# Side-chain substitutions in a minibinder against a spore cortex-lytic protein

The target was a spore cortex-lytic protein from Eubacteriales, or possibly one domain of it: MPSQGYLFARVFTSDAMIPVEDATVTVTQISPEGLVELLAVWLTDESGKTDMLMVPTPDLAASQAPSEEQPFASVNITAEHPLYERIIVRDVQVFPNTVSEQELQLIPLNEFPEVWDQTESFDVPPQNL

The starting design was a 75-residue minibinder: GPPKSVEELLQFVDRKSRASARIKRVLISIIAAVPAEEILPELASGPYLELDSEESQRRFLKKAAELYQKIKARQ

In silico complex, binder last:
Amino acid sequence: MPSQGYLFARVFTSDAMIPVEDATVTVTQISPEGLVELLAVWLTDESGKTDMLMVPTPDLAASQAPSEEQPFASVNITAEHPLYERIIVRDVQVFPNTVSEQELQLIPLNEFPEVWDQTESFDVPPQNL
Amino acid sequence: GPPKSVEELLQFVDRKSRASARIKRVLISIIAAVPAEEILPELASGPYLELDSEESQRRFLKKAAELYQKIKARQ
Repeated sequence: MPSQGYLFARVFTSDAMIPVEDATVTVTQISPEGLVELLAVWLTDESGKTDMLMVPTPDLAASQAPSEEQPFASVNITAEHPLYERIIVRDVQVFPNTVSEQELQLIPLNEFPEVWDQTESFDVPPQNL
Repeated sequence: GPPKSVEELLQFVDRKSRASARIKRVLISIIAAVPAEEILPELASGPYLELDSEESQRRFLKKAAELYQKIKARQ
């Protein structure tokens, strides 16, 4: 039987946990071939929350054999919004039969609103483009 | 005319204002996960190519998310 865990994000700003609506949240994973796989793309709601993603995880029942495989899935989560600095949280662990909430604190852009750093390099999978 | 390939769509988005950076990032992720013949009819169409306002960008992002969920559900 395949195992699975669950993941969602909550996006906020400041220590007062002010929710950030309409933030873009993407969940990715590196495939065995080294390519980036997209697992989810979300927009946050009025509470700063995303929908829930089911993430396949290593099979708990398969642990009867010696294995160096990790007991969790690892994913990367990116959050961004026009008024905030983009963040990437790498190597988020998702365990079988567990709901993981990833809390993402965005930092407001400086005094130049609407001016995102368009010279920023994108962390994208290798492609022939 | 509207973009006719994912490469043209990506170049179109890349030429937009700075606010289009998250659109480009999402599009790159979608291109890696979804076949071009699924992307172009959904995202390379007039309503989703404006991309010069917060509302139009939200519309594109929402459509991209829906497209991904649709493709994932078929697997």

The site lay mostly on the target's strands. These supplied threonines (T24, T26, T28 and T78), hydrophobic residues (V36, L38, L39, A40, V41, W42, L43 and L53) and the acidic D22 and E80, while loops added D51, P82, L83 and R86. All the structures and binding effects described here were predicted by computation, and none was measured.

A script chose each substitution and made it in the best design so far, called the reference. The first reference was the starting design, which could not be placed on the target with confidence.

Variant 1. R18E reversed the charge of a binder loop residue whose contacts were unknown. Its effect on predicted binding was neutral, and the starting design remained the reference. The variant had no reliable placement either, leaving no contacts to interpret.

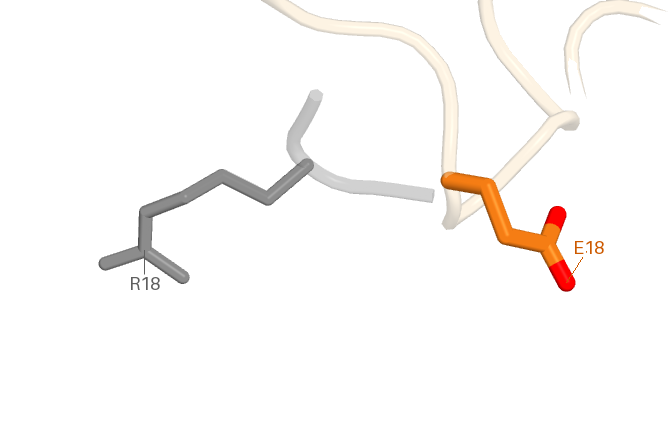
R18E, with the old binder laid onto the new pose and no target residue near enough to draw; close-ups show the old side chain in gray, the new one in orange and target residues in blue. Throughout, dashed lines are the polar contacts of just the one model drawn; some don't hold up in repeat predictions, and the text doesn't count them.

Variant 2. R25Q put a neutral glutamine in the binder's helix 2, replacing an arginine with no assignable partners. Compared with the reference, it produced looser predicted binding and was dropped. The binding mode stayed uncertain, so the structure could not show whether the arginine's charge or its reach mattered.

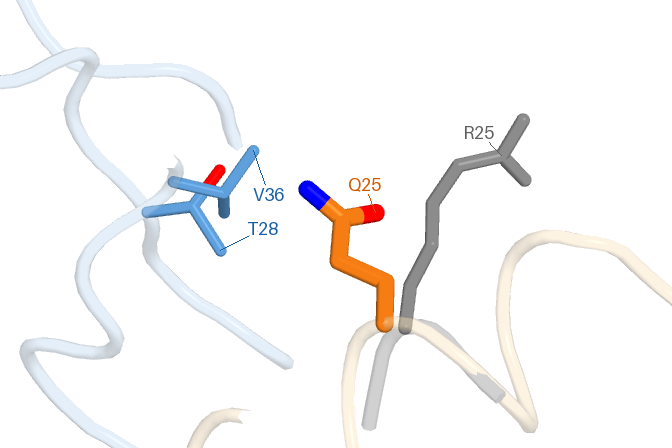
R25Q near target T28 and V36, with the old binder laid onto the new pose.

Variant 3. S29L exchanged a small polar residue in helix 2, also without known contacts, for leucine. The calculations indicated that it strongly favored complex formation, and the variant became the reference. The binder now had a well-defined placement, with its L29 resting against target T26, T28 and L38. Leucine probably covered a patch of threonine methyl groups and leucine side chain that serine was too short and polar to use.

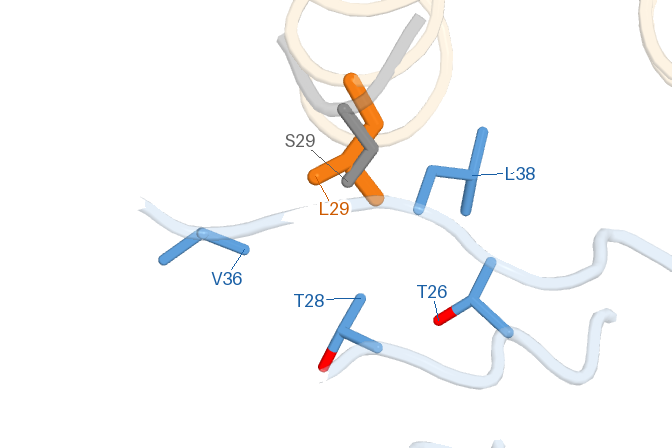
S29L with target T26, T28, V36 and L38.

Variant 4. L61S shortened a leucine in the binder's helix 4 that lay against target L43. Placed in the reference, it shifted predicted binding sharply for the worse and was discarded. The binder could no longer be positioned reliably, which suggested that this leucine served as a hydrophobic anchor.

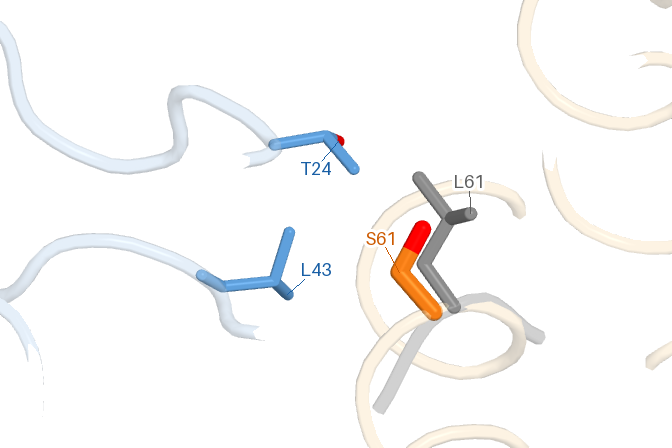
L61S with target T24 and L43, the variant laid onto the earlier design's pose.

Variant 5. Y68F removed the hydroxyl from a helix 4 tyrosine that lay along target L38, L39, A40 and V41 and hydrogen-bonded to the backbone of L38 and L39. The outcome was a gain in predicted binding, so the reference now carried both S29L and Y68F. Phenylalanine gave up the hydrogen bonds but kept the same packing partners. The ring apparently did the useful work, and the hydroxyl's bonds may not have repaid the cost of taking it out of water.

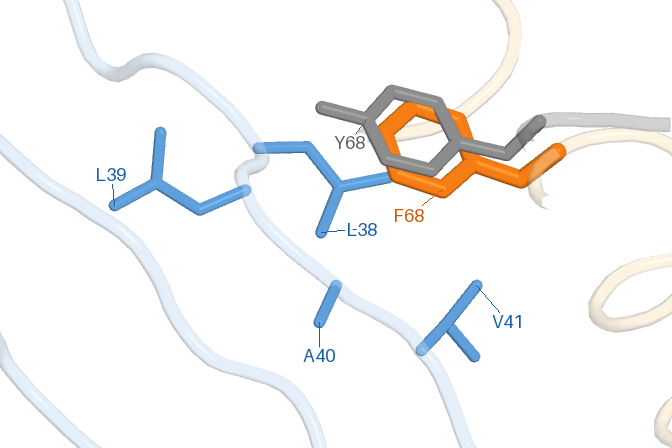
Y68F with target L38, L39, A40 and V41.

Variant 6. A19N added an amide at a binder loop position that had no lasting contact with the target. The effect on computed binding was neutral, and the reference stood. Asparagine found no partner either, as might be expected outside the interface.

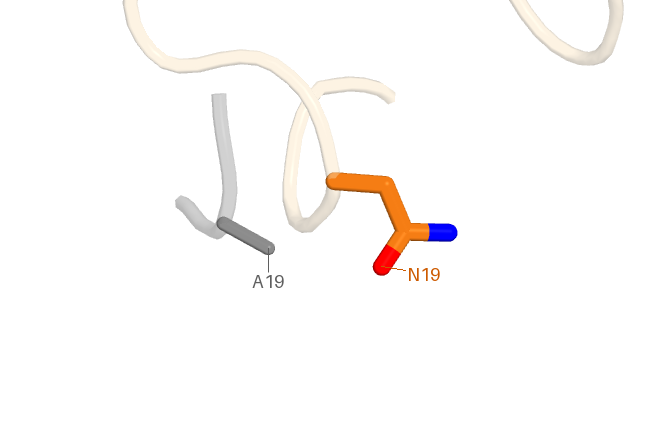
A19N, with no target residue close enough to draw.

Variant 7. R25F put an aromatic ring in helix 2. In the current reference, binder R25 touched target T26 and T78, hydrogen-bonded to T26 and formed a salt bridge with E80, though it also sat near the like charge of target R86. The substitution produced much looser predicted binding and was rejected. Phenylalanine retained only the contact with T78. Losing the arginine's polar interactions probably outweighed any relief from repulsion, and the earlier glutamine result also pointed to a preference for arginine.

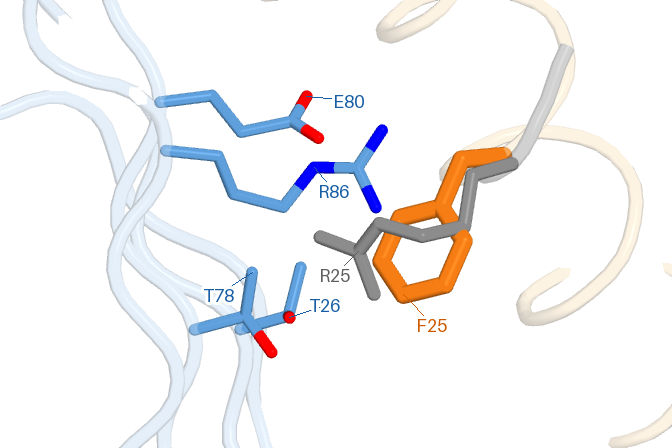
R25F with target T26, T78, E80 and R86.

Variant 8. L29T replaced the binder leucine that spanned target T26, T28 and L38 with a shorter, branched, partly polar residue. According to the calculations, it strongly disfavored complex formation, and leucine stayed. Threonine reached only L38. Binder R25 also lost its hydrogen bond to target T26 and its contact with T78, and came up against R86. Like serine, threonine seemed to offer too little nonpolar surface to fill this patch.

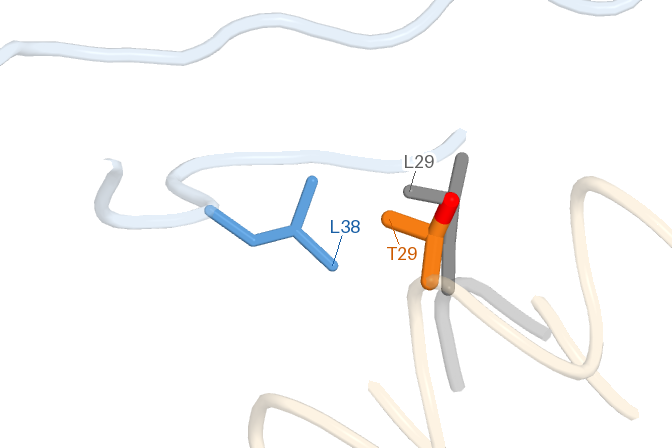
L29T with target L38, the old binder laid onto the new pose.

Variant 9. I30W enlarged a helix 2 isoleucine that only grazed target L38 and V41. In the reference, it caused a large unfavorable shift in modelled binding and was not kept. Tryptophan made just a glancing contact with L38, a difference too small to explain the result. The bulky ring may have disturbed the packing of the binder's own helices.

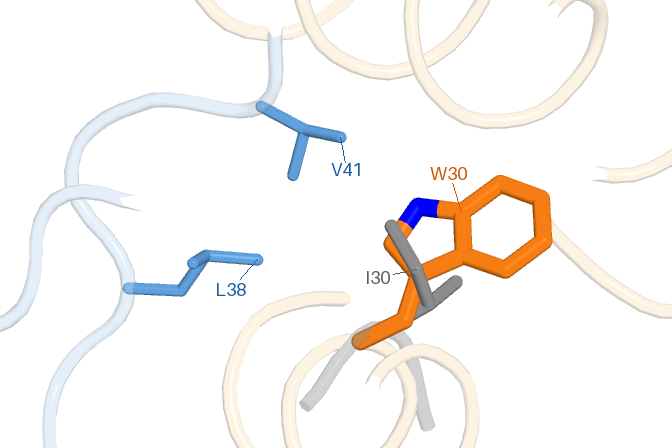
I30W with target L38 and V41.

Variant 10. V26N put a polar amide in place of a helix 2 valine that lightly brushed target T24, T26 and V41. The outcome was a large loss of predicted binding, so valine stayed. Asparagine hydrogen-bonded to target E80, and the binder moved on the surface. Its I30 and R58 gained contacts with target V41 and P82 respectively, and its Q69 bonded to the V41 backbone. However, binder R22 lost its hydrogen bond to target T24 and its contact with P82, and binder R25 lost its bond to target T26. The new interactions apparently came at the price of a poorer overall fit.

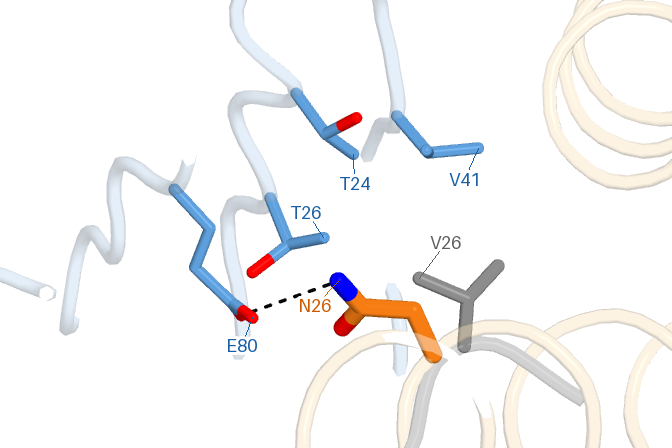
V26N with target T24, T26, V41 and E80.

Variant 11. E8D shortened an acidic residue in the binder's helix 1 that made no consistent target contact. Its predicted effect on binding was neutral, and the reference was unchanged. Aspartate also stayed clear of the target. Elsewhere, binder A33 lost its contact with target L38 at no evident cost.

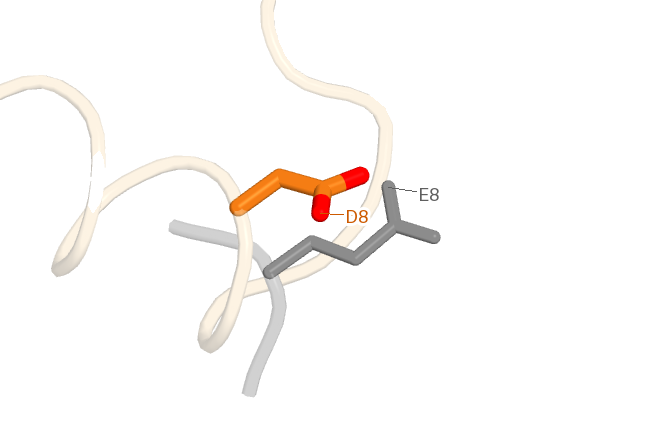
E8D, with no target residue near enough to show.

Variant 12. Q57E introduced a negative charge at a helix 4 position that did not engage the target. Predicted binding was about equivalent to that of the reference, which was retained. Glutamate picked up no stable partner, probably explaining the tolerance, and the contact between binder A33 and target L38 again lapsed.

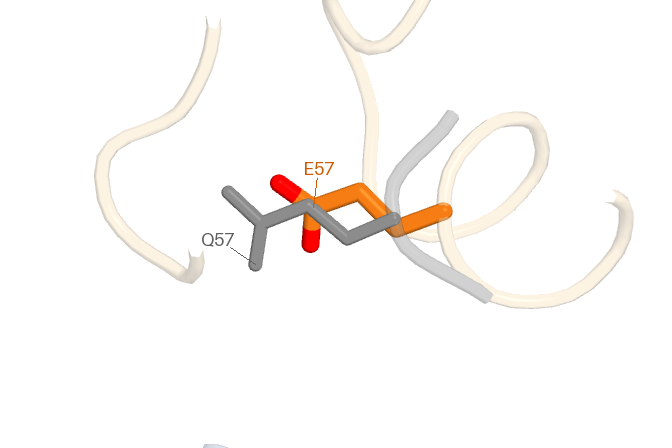
Q57E, with no target residue within drawing distance.

Variant 13. F68M swapped the binder ring lying along target L38, L39, A40 and V41 for a flexible hydrophobic chain. The calculations indicated that this disfavored complex formation, and phenylalanine was kept. Methionine held on to L38 and V41 but missed L39 and A40. Binder V26 and K72 gained contacts with target V41 and L39 respectively, without making up the difference. A broad, flat ring seemed to cover this strand better than a narrow chain.

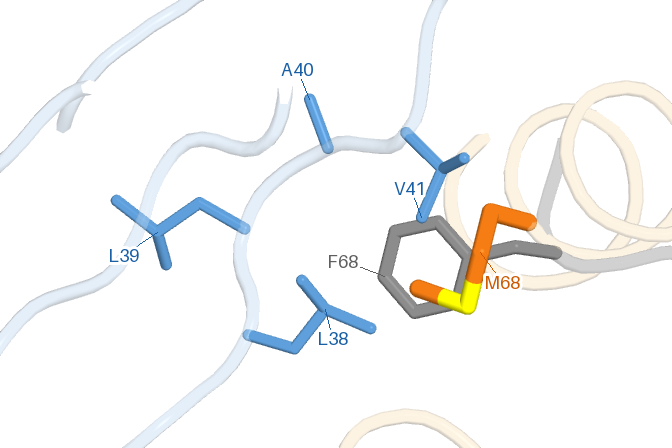
F68M with target L38, L39, A40 and V41.

Variant 14. A65K placed a long, charged side chain where a helix 4 alanine sat against target V41. Added to the reference, it made predicted binding far weaker and was set aside. Lysine still touched V41 and formed a salt bridge with target D51, while binder R25 gained a hydrogen bond to target T78 and binder F68 lost contact with V41. These changes did not clearly account for so large a loss. One possibility was that lysine crowded a spot where alanine let the helix approach closely.

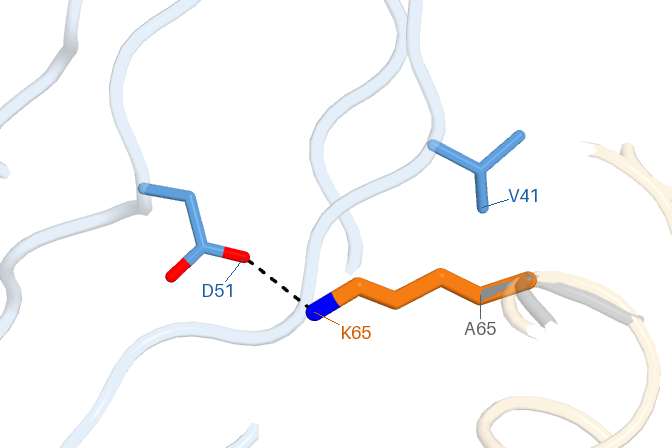
A65K with target V41 and D51.

Variant 15. E54D trimmed a helix 4 glutamate that skimmed the target's loop residues P82 and L83. The result was no real change in predicted binding, and the reference stayed. Aspartate made no persistent contact, suggesting that this edge of the interface contributed little. Binder F68 also lost contact with target V41 here, so that loss alone was unlikely to explain the A65K result.

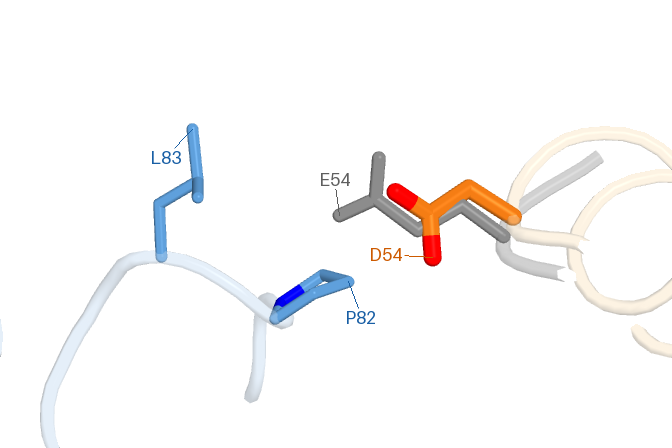
E54D with target P82 and L83.

Variant 16. F68E put a carboxylate in place of the binder ring that covered target L38 through V41. The effect on computed binding was severely detrimental, and the variant was dropped. Glutamate touched only L38. Binder K72 gained a hydrogen bond to the target's L38 backbone and a contact with L39, while binder R25 lost its bond to target T26 and its contact with T78. Placing a charge on a hydrophobic surface probably compounded the loss of the ring, which would explain why glutamate fared worse than methionine.

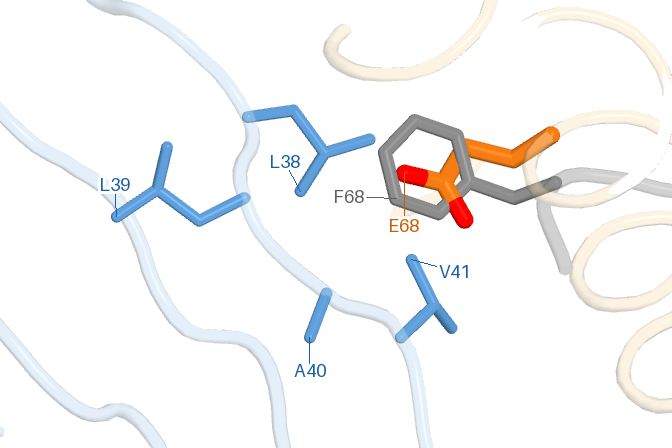
F68E with target L38, L39, A40 and V41.

Variant 17. L61K introduced a positive charge at the helix 4 leucine, which in this reference contacted target T24 and L43. It produced far looser predicted binding than the reference and was discarded. As with serine at this position, no dependable binding mode remained. Neither a short polar residue nor a long charged one could stand in, implying a need for leucine's nonpolar bulk.

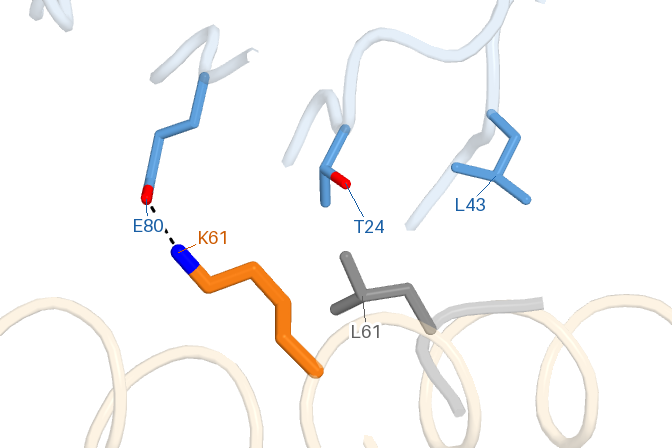
L61K with target T24, L43 and E80.

Variant 18. A33S added a hydroxyl to a helix 2 alanine that rested on target L38. In the calculations it was neutral toward complex formation, and it was not adopted. Serine kept only a faint contact with L38, which suggested a forgiving position. Binder R25 moved against target R86 and lost its hydrogen bond to T26 and its contact with T78. The same rearrangement had accompanied L29T, so the penalty there more likely came from the missing leucine.

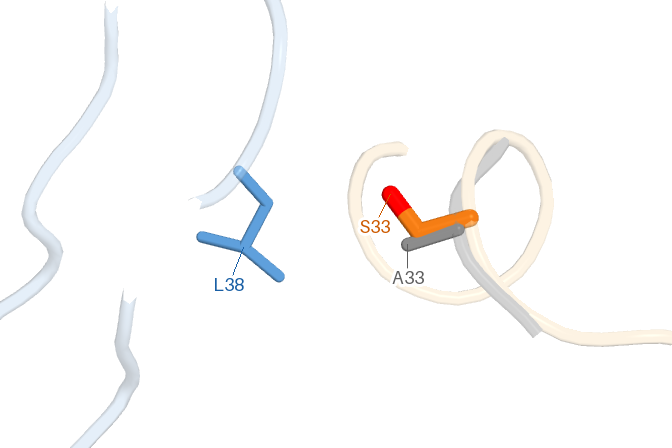
A33S with target L38.

The best design overall was variant 5, which combined S29L and Y68F and was predicted to bind far better than the starting design. Its sequence was: GPPKSVEELLQFVDRKSRASARIKRVLILIIAAVPAEEILPELASGPYLELDSEESQRRFLKKAAELFQKIKARQ

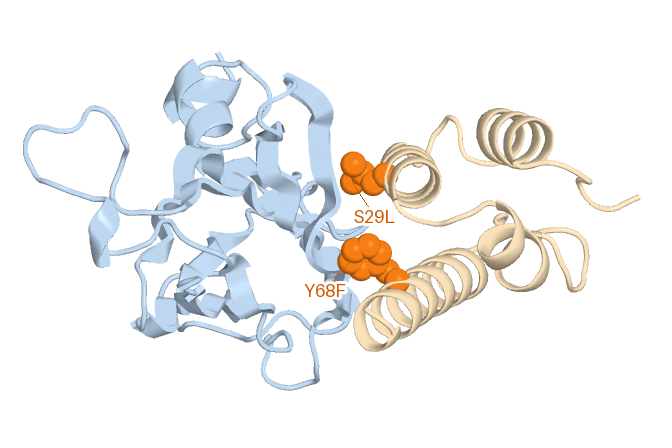
The whole final complex, with the target in pale blue, the binder in pale orange and the side chains changed by S29L and Y68F as orange spheres.

In the confidently modelled final complex, binder helices 2 and 4 carried the interface, and the predictions favored hydrophobic anchors on both. They preferred leucine at binder position 29, against target T26, T28 and L38, and leucine at position 61, against target T24 and L43. At position 68, along target L38 through V41, they put phenylalanine ahead of tyrosine and methionine, and far ahead of glutamate.

Beside these anchors, the predictions favored arginine at binder position 25, within reach of target E80. Binder R22 hydrogen-bonded to target T24 and touched E80 and P82, binder R58 lay against target D22, and binder K72 bonded to the target's L39 backbone, though none of these was tested by substitution. Compact nonpolar residues were preferred at binder V26, I30 and A65, each over the single alternative tried.

The changes to avoid, by these predictions, were polar or charged residues at the anchors, removal of the arginine at 25, a polar amide at 26, and much larger side chains at 30 or 65, even when a new hydrogen bond or salt bridge came with them. The substitutions at binder positions 8, 18, 19, 33, 54 and 57 made little difference. What the predictions favored most was close-fitting nonpolar coverage of the target's strands.